Interviewer: How does a binder grip a surface where acidic side chains surround patches of hydrocarbon? That is the problem posed by this DUF2203 domain-containing protein from Aquificota.

The target is: MKYFSLHEANSILPQIKLLVDEIKDKRDKLYNVIESYEEEIENQNDELEIMYLKTEITMMNDEINELIDIIESFGAYVKGLDPFLVDFPSEYNGEQIYLCWQEGEEQIEYWHKASEGFAGRKHISLLSEQTGKDKNRLTP

The starting minibinder is: MKRSPKGRKRREIAEAAWLEAFRIYAEAQDEAIAEAGSEEELERAEQRLRRLFSVAFDALLDLLERRLRRERRRR

Modelled complex:
């Protein structure tokens, strides 16, 4: 498992954001195809069209999974899709933590303990304020 | 086509099912991270979990299809 400094995580965040935007676009298109699939079953019920739409849905979901795999290939973890949540493994005082980014945040400013998840997220200023001595681990 | 209230409700159901399948995947990933003894073990577990997410999504899509066909027959 790769451990990120805050600077390292923020340095790849622009790439993460681009991938998240691409996933969001594909997700919206996927939902539209699912709607067409439901309407076809309910109204026209053409078995060839239903099969085509189902194949298209499966292919689009696989494409989204591939994009998630690319995000995770950086060593980060996608923890949510609405809103997108991305965790970056890190450490503080020898303990594993996660630097935490939520879709819409300009940069990584939060963290949580591995055991607490998003519900336990705290601002990174608490790390600097609490320990002045650990500034080397939190410098951009 | 404008989305009717019924069409919008069905899209919301599909969205919720997809997000729920991913939530299950993310929980299993946390367990795999905690249990893996090596990087290779973790990579294999994550690959397996991605396949399981895809299978779970396909199963939910199948259930949706069966429900819609049942409702169509009742019209």
């Amino acid at each position: 498992m790769k451990y990120f400094s805050l600077h390292e995580a923020n340095s790849i965040l622009p790439q993460i954001k681009l991938l998240v935007d691409e996933i969001k676009d594909k997700r919206d298109k996927l939902y539209n195809v699912i709607e067409s699939y439901e309407e076809e079953i309910e109204n026209q019920n053409d078995e060839l069209e239903i099969m085509y739409l189902k194949t298209e849905i499966t292919m689009m979901n696989d494409e989204i999974n591939e994009l998630i795999d690319i995000i995770e290939s950086f060593g980060a973890y996608v923890k949510g899709l609405d809103p997108f949540l991305v965790d970056f493994p890190s450490e503080y005082n020898g303990e594993q933590i996660y630097l935490c980014w939520q879709e819409g945040e300009e940069q990584i400013e939060y963290w949580h303990k591995a055991s607490e998840g998003f519900a336990g997220r705290k601002h990174i200023s608490l790390l600097s304020e609490q320990t002045g001595k650990d500034k080397n681990r939190l410098t951009p | 086509m404008k989305r009717s209230p019924k069409g919008r409700k069905r899209r919301e159901i599909a969205e919720a099912a997809w997000l729920e399948a991913f939530r299950i995947y993310a929980e299993a990933q946390d367990e795999a991270i905690a249990e893996a003894g090596s990087e290779e073990e973790l990579e294999r577990a994550e690959q397996r979990l991605r396949r399981l997410f895809s299978v779970a999504f396909d199963a939910l899509l199948d259930l949706l299809e069966r429900r819609l066909r049942r409702e169509r027959r009742r019209r």

Designer: It must cover those patches without stranding charges away from water. Every structure and binding verdict here comes from computation, with nothing measured. Each trial mutates the best binder so far, the parent, and the contact partners named are always the target's.

Interviewer: Take E65→L and R72→H. E65 touches target Y37, I41 and K54, while R72 meets E42 and N45.

Designer: Predicted affinity falls sharply, and no reliable complex emerges. Leucine cannot keep the Y37 hydrogen bond or K54 salt bridge, a plausible cost, though histidine may contribute.

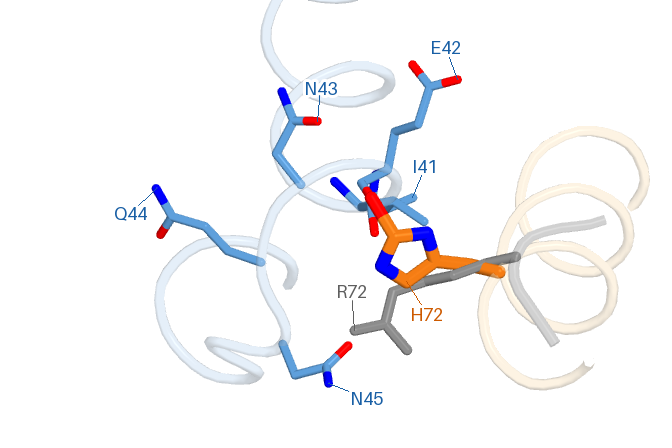
R72→H, old side chain gray and new orange, with target E42, N43 and N45 in blue. Dashes in these pictures mark polar contacts in a single prediction; only those that persist from model to model count as bonds in the text.

Interviewer: What about L19→V and F22→I? L19 rests on target L81 and D82, and F22 covers V78 through L81.

Designer: A large predicted loss, with the binder's placement uncertain. These smaller, beta-branched side chains may cover the patch poorly.

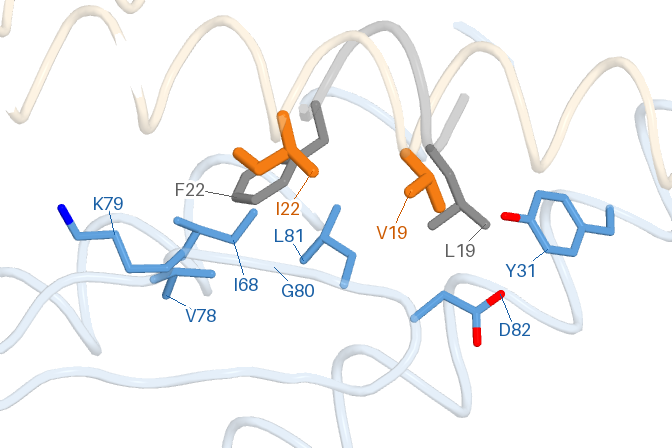
F22→I and L19→V beside target V78 through D82.

Interviewer: R10→Y and R69→D replace salt-bridge partners of target E42 and E47, respectively.

Designer: Computed binding goes down. Y10 contacts target E38, and D69 only grazes I41. Losing two positive charges probably suits this acidic surface badly.

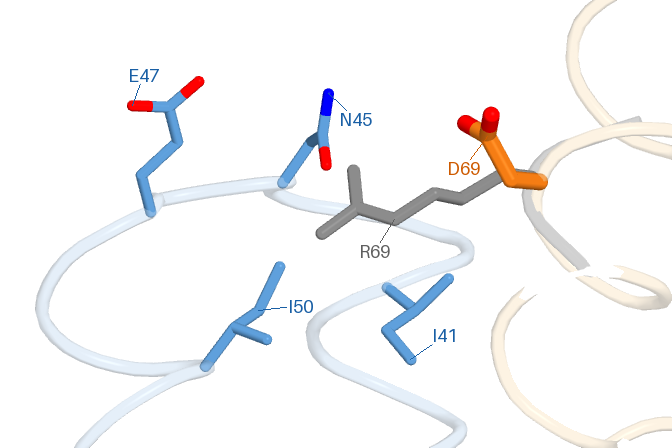
R69→D with target I41, N45 and E47.

Interviewer: And I13→T with A26→V? I13 has no stable partner, while A26 touches target K79 and makes a backbone hydrogen bond there.

Designer: A large predicted gain, making this the parent. V26 lies against K79 without that bond, and T13 has no stable partner here. Valine may fit the lysine's hydrocarbon stem better, but neither mutation is tested alone.

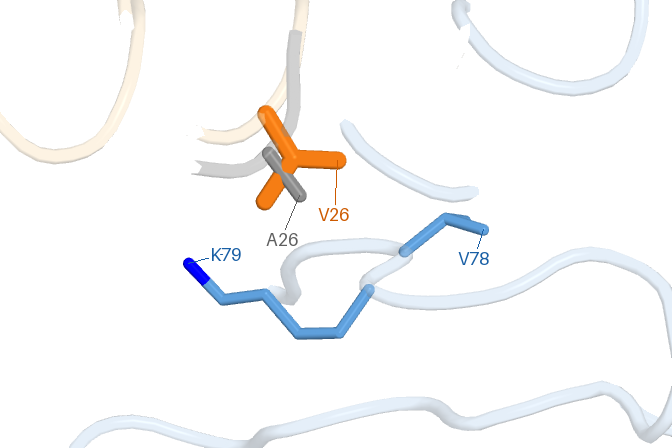
A26→V beside target V78 and K79.

Interviewer: Next come W18→L, E31→R and R51→G. Only W18 has steady contacts, with target R27, L30, Y31, N61, I64 and L81.

Designer: Predicted affinity rises, and all three carry forward. L18 keeps R27 and Y31, G51 brushes N65, and R31 stays unengaged. Binder R11 gains a salt bridge to target D28. The added positive charge might help, but the contacts leave the cause unclear.

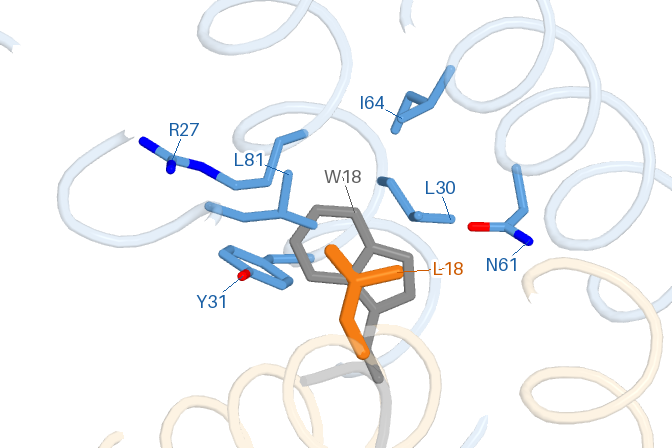
W18→L among target R27, Y31, N61 and L81.

Interviewer: Consider R11→K, F22→L and F53→T. R11 engages target D28, Y31, N32 and E35. F22 covers I68 and V78 through L81, and F53 meets N65 and I68.

Designer: This is far less likely to bind, by the model, which finds no convincing arrangement. Removing two rings may hollow out the interface around target I68.

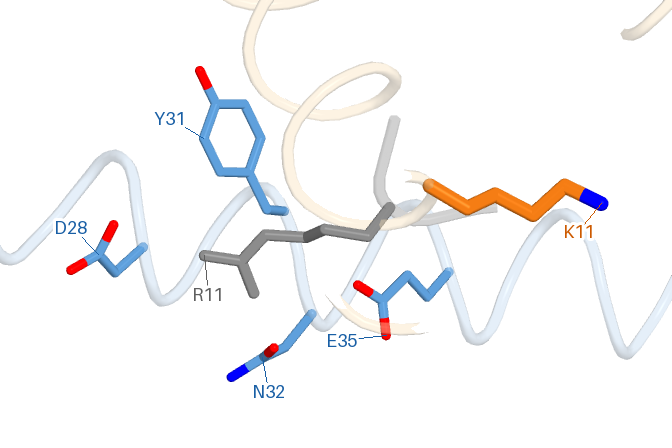
R11→K overlaid on the parent's pose, with target D28, Y31, N32 and E35.

Interviewer: How about F22→D, F57→Y and D62→P? F22 covers that same patch, F57 touches target I34, I57 and N61, and binder D62 pairs with K54.

Designer: Computed binding drops steeply, leaving no trustworthy contacts. Aspartate would bring charge onto a greasy patch, and proline could disrupt the third helix.

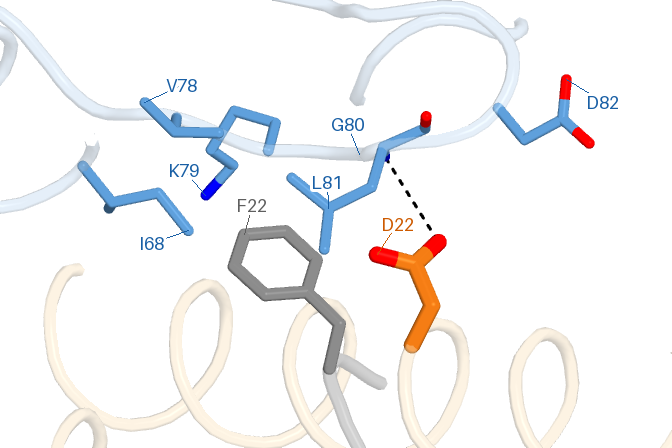
F22→D with target I68 and V78 through D82.

Interviewer: Then A14→S, L19→G and L42→W? A14 touches target I34, L19 touches L81 and D82, and L42 touches M1.

Designer: It is predicted to bind more weakly. S14 keeps I34, W42 meets Y77, and G19 loses contact. Glycine may cost both packing and helix stability.

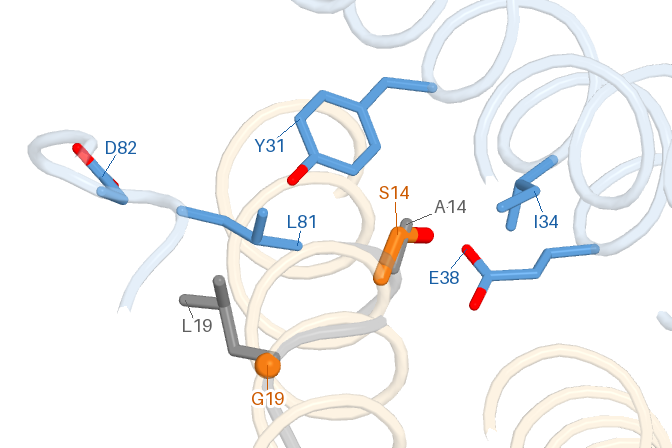
A14→S and L19→G with target I34, L81 and D82.

Interviewer: What of L18→Y, L42→E and D58→Q? L18 sits against target R27 and Y31, L42 against M1, and D58 skims T58.

Designer: Predicted affinity is essentially unchanged, so the parent stays. Y18 adds L30, L81 and a hydrogen bond to N61, while binder E42 and Q58 make only glancing contacts. Binder Y25 loses target E72, so gains and losses may cancel.

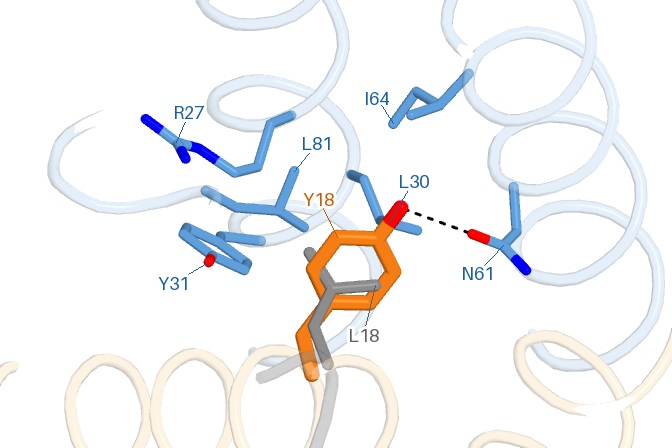
L18→Y among target R27, L30, Y31, N61 and L81.

Interviewer: Now K6→F, E15→D and F53→L. K6 has no regular partner, E15 touches target Y31, and F53 covers N65 and I68.

Designer: The predicted loss is large. F6 remains free, D15 hydrogen-bonds to Y31, and L53 keeps only N65. Uncovering I68 may matter, as may the lost salt bridge from binder R3 to target E35.

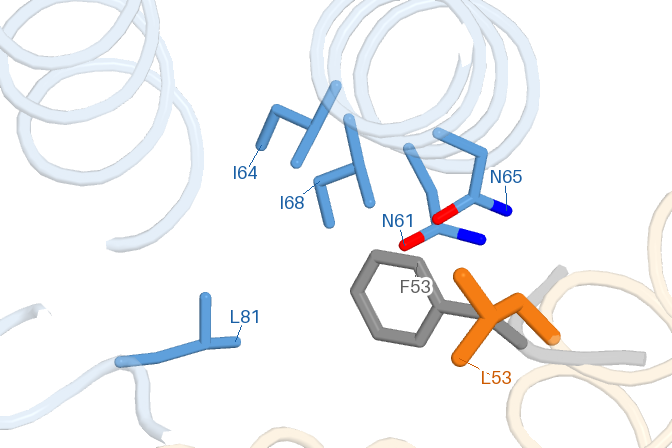
F53→L beside target N65 and I68.

Interviewer: And E39→L, F53→Y and L68→P? Binder E39 hydrogen-bonds to the backbone of target M1, F53 meets N65 and I68, and L68 lies on E38, I41 and E42.

Designer: Predicted affinity plunges, with no dependable placement. Proline probably distorts the helix, so the tyrosine cannot be judged separately.

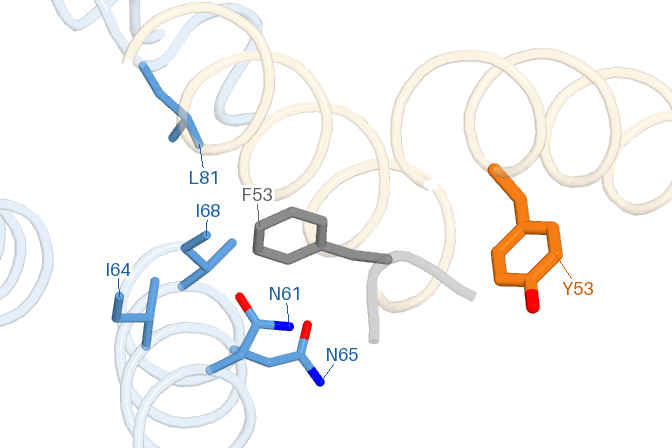
F53→Y overlaid on the parent's pose, near target N65 and I68.

Interviewer: Take I33→T, L64→Y and E65→Q. I33 contacts target M1 and Y77, L64 contacts E38, and E65 holds Y37, I41 and K54.

Designer: By the model, it is much less likely to bind. T33 makes only faint contacts, Y64 has no steady ones, and Q65 turns to E38. Giving up the Y37 and K54 interactions is one likely cause.

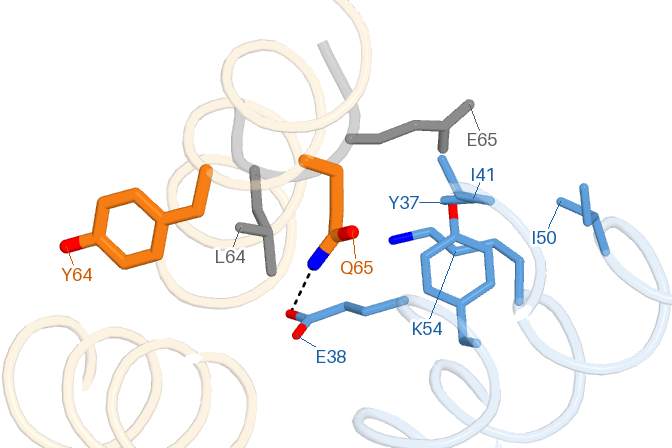
E65→Q and L64→Y with target Y37, E38 and K54.

Interviewer: What happens with D30→L and L68→F? D30 pairs with target K79, and L68 touches E38, I41 and E42.

Designer: Computed binding goes far down, and the binding geometry is unresolved. Leucine forfeits a salt bridge, and phenylalanine may crowd its site.

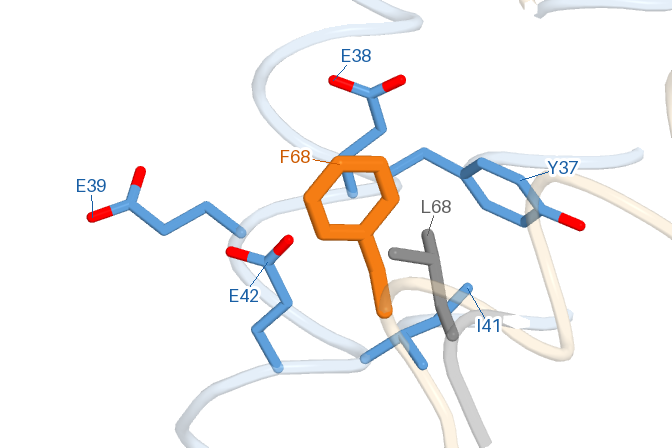
L68→F overlaid on the parent's pose, with target E38, I41 and E42.

Interviewer: Suppose L68→F, at that same site, comes with E39→D and D58→P. Binder E39 bonds to target M1, and D58 grazes T58.

Designer: Another large predicted loss without a credible complex. Proline within the helix could explain it, so phenylalanine's share remains unknown.

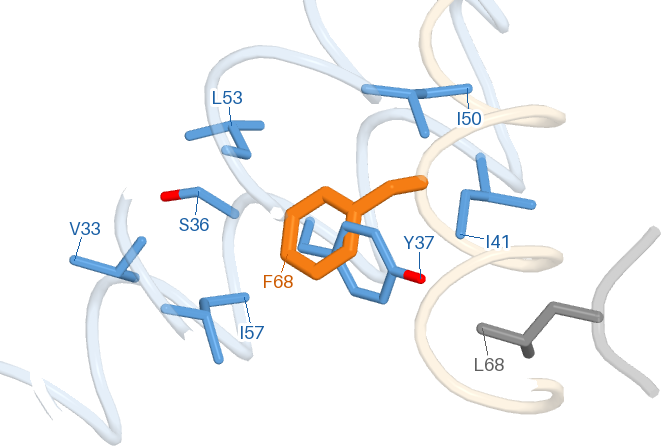
L68→F overlaid on the parent's pose, with target Y37, I41 and I50.

Interviewer: Next, Y25→A and L64→M. Y25 leans on and hydrogen-bonds to target E72, and L64 touches E38.

Designer: It is predicted to bind much more weakly. A25 loses contact, M64 reaches I34 and Y37, and the binder shifts. The tyrosine may help hold its orientation, or methionine may draw it away.

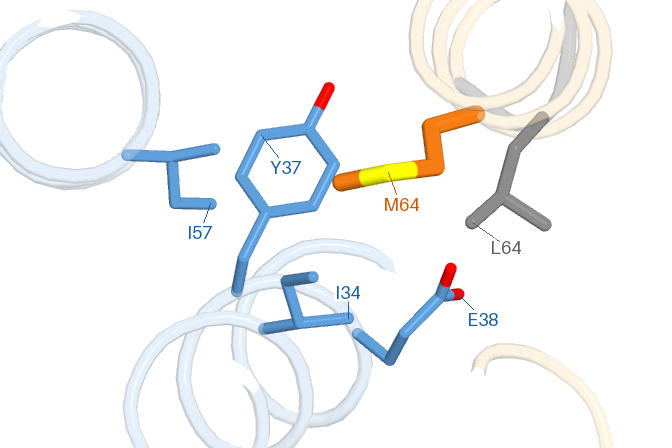
L64→M with target I34, Y37 and E38.

Interviewer: How do E15→I and S54→Y fare? E15 touches target Y31, and S54 hydrogen-bonds to target D62.

Designer: Predicted affinity falls a long way. I15 contacts Y31 and I34, and Y54 rests on D62 and N65. Binder R3, R10 and R11 each lose a salt bridge, which probably outweighs the added packing.

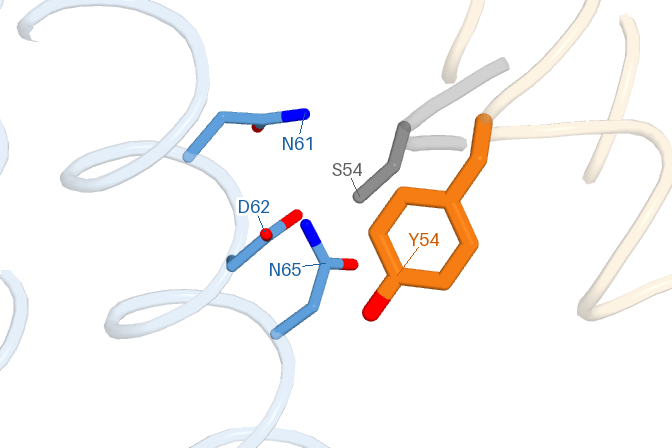
S54→Y beside target N61, D62 and N65.

Interviewer: And L18→G, R69→D and R75→P? L18 meets target R27 and Y31, R69 pairs with E47, and R75 bonds to the backbone of E42.

Designer: Computed binding goes down heavily. G18 just brushes Y31, D69 skims I41, and P75 has no lasting contact. A floppier helix and a reversed charge are both plausible causes.

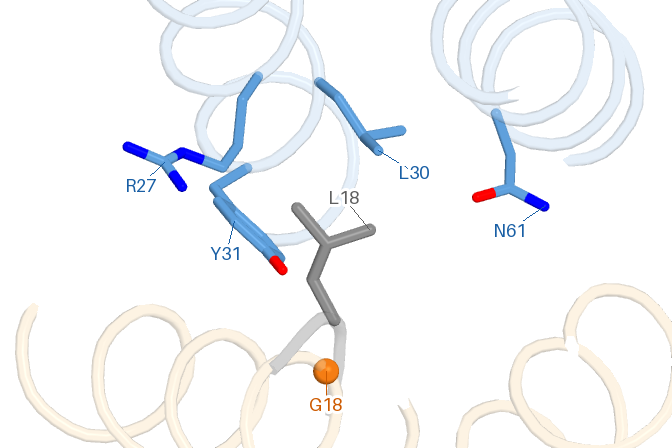
L18→G with target R27, L30, Y31 and N61.

Interviewer: Which design comes out best?

Designer: The one carrying I13→T, W18→L, A26→V, E31→R and R51→G, predicted to bind far more tightly than the start, with a confidently modelled interface.

Its sequence is: MKRSPKGRKRRETAEAALLEAFRIYVEAQDRAIAEAGSEEELERAEQRLRGLFSVAFDALLDLLERRLRRERRRR

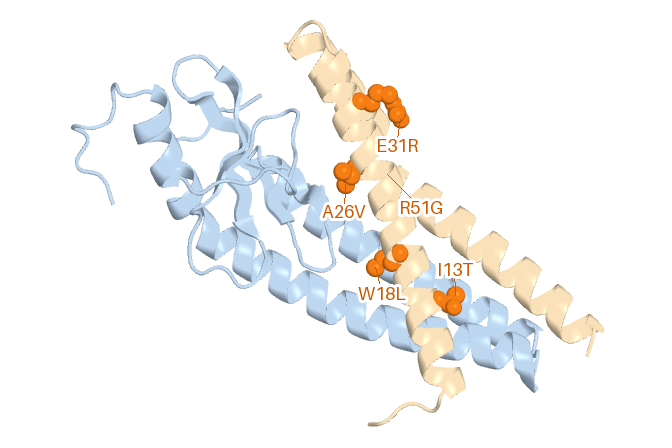
The final complex, target pale blue and binder pale orange, with side chains changed from the start as orange spheres.

Interviewer: What does this target want from a binder?

Designer: The predictions favor a hydrophobic center, with phenylalanines at binder positions 22, 53 and 57 covering target L81, I68 and I57. Around them sit leucine at 19, valine at 26, tyrosine at 25 reaching target E72, and a substantial side chain such as leucine or tyrosine at 18.

They also favor matched charges: binder arginines at 3, 10, 11 and 69 facing target acids, binder D30 facing target K79, and binder D62 and E65 facing target K54. Because the mutations come in groups, these preferences are inferences. The predicted losses argue against shrinking the central rings, trading salt bridges for bulk, putting proline in helices, or replacing packed leucines with glycine.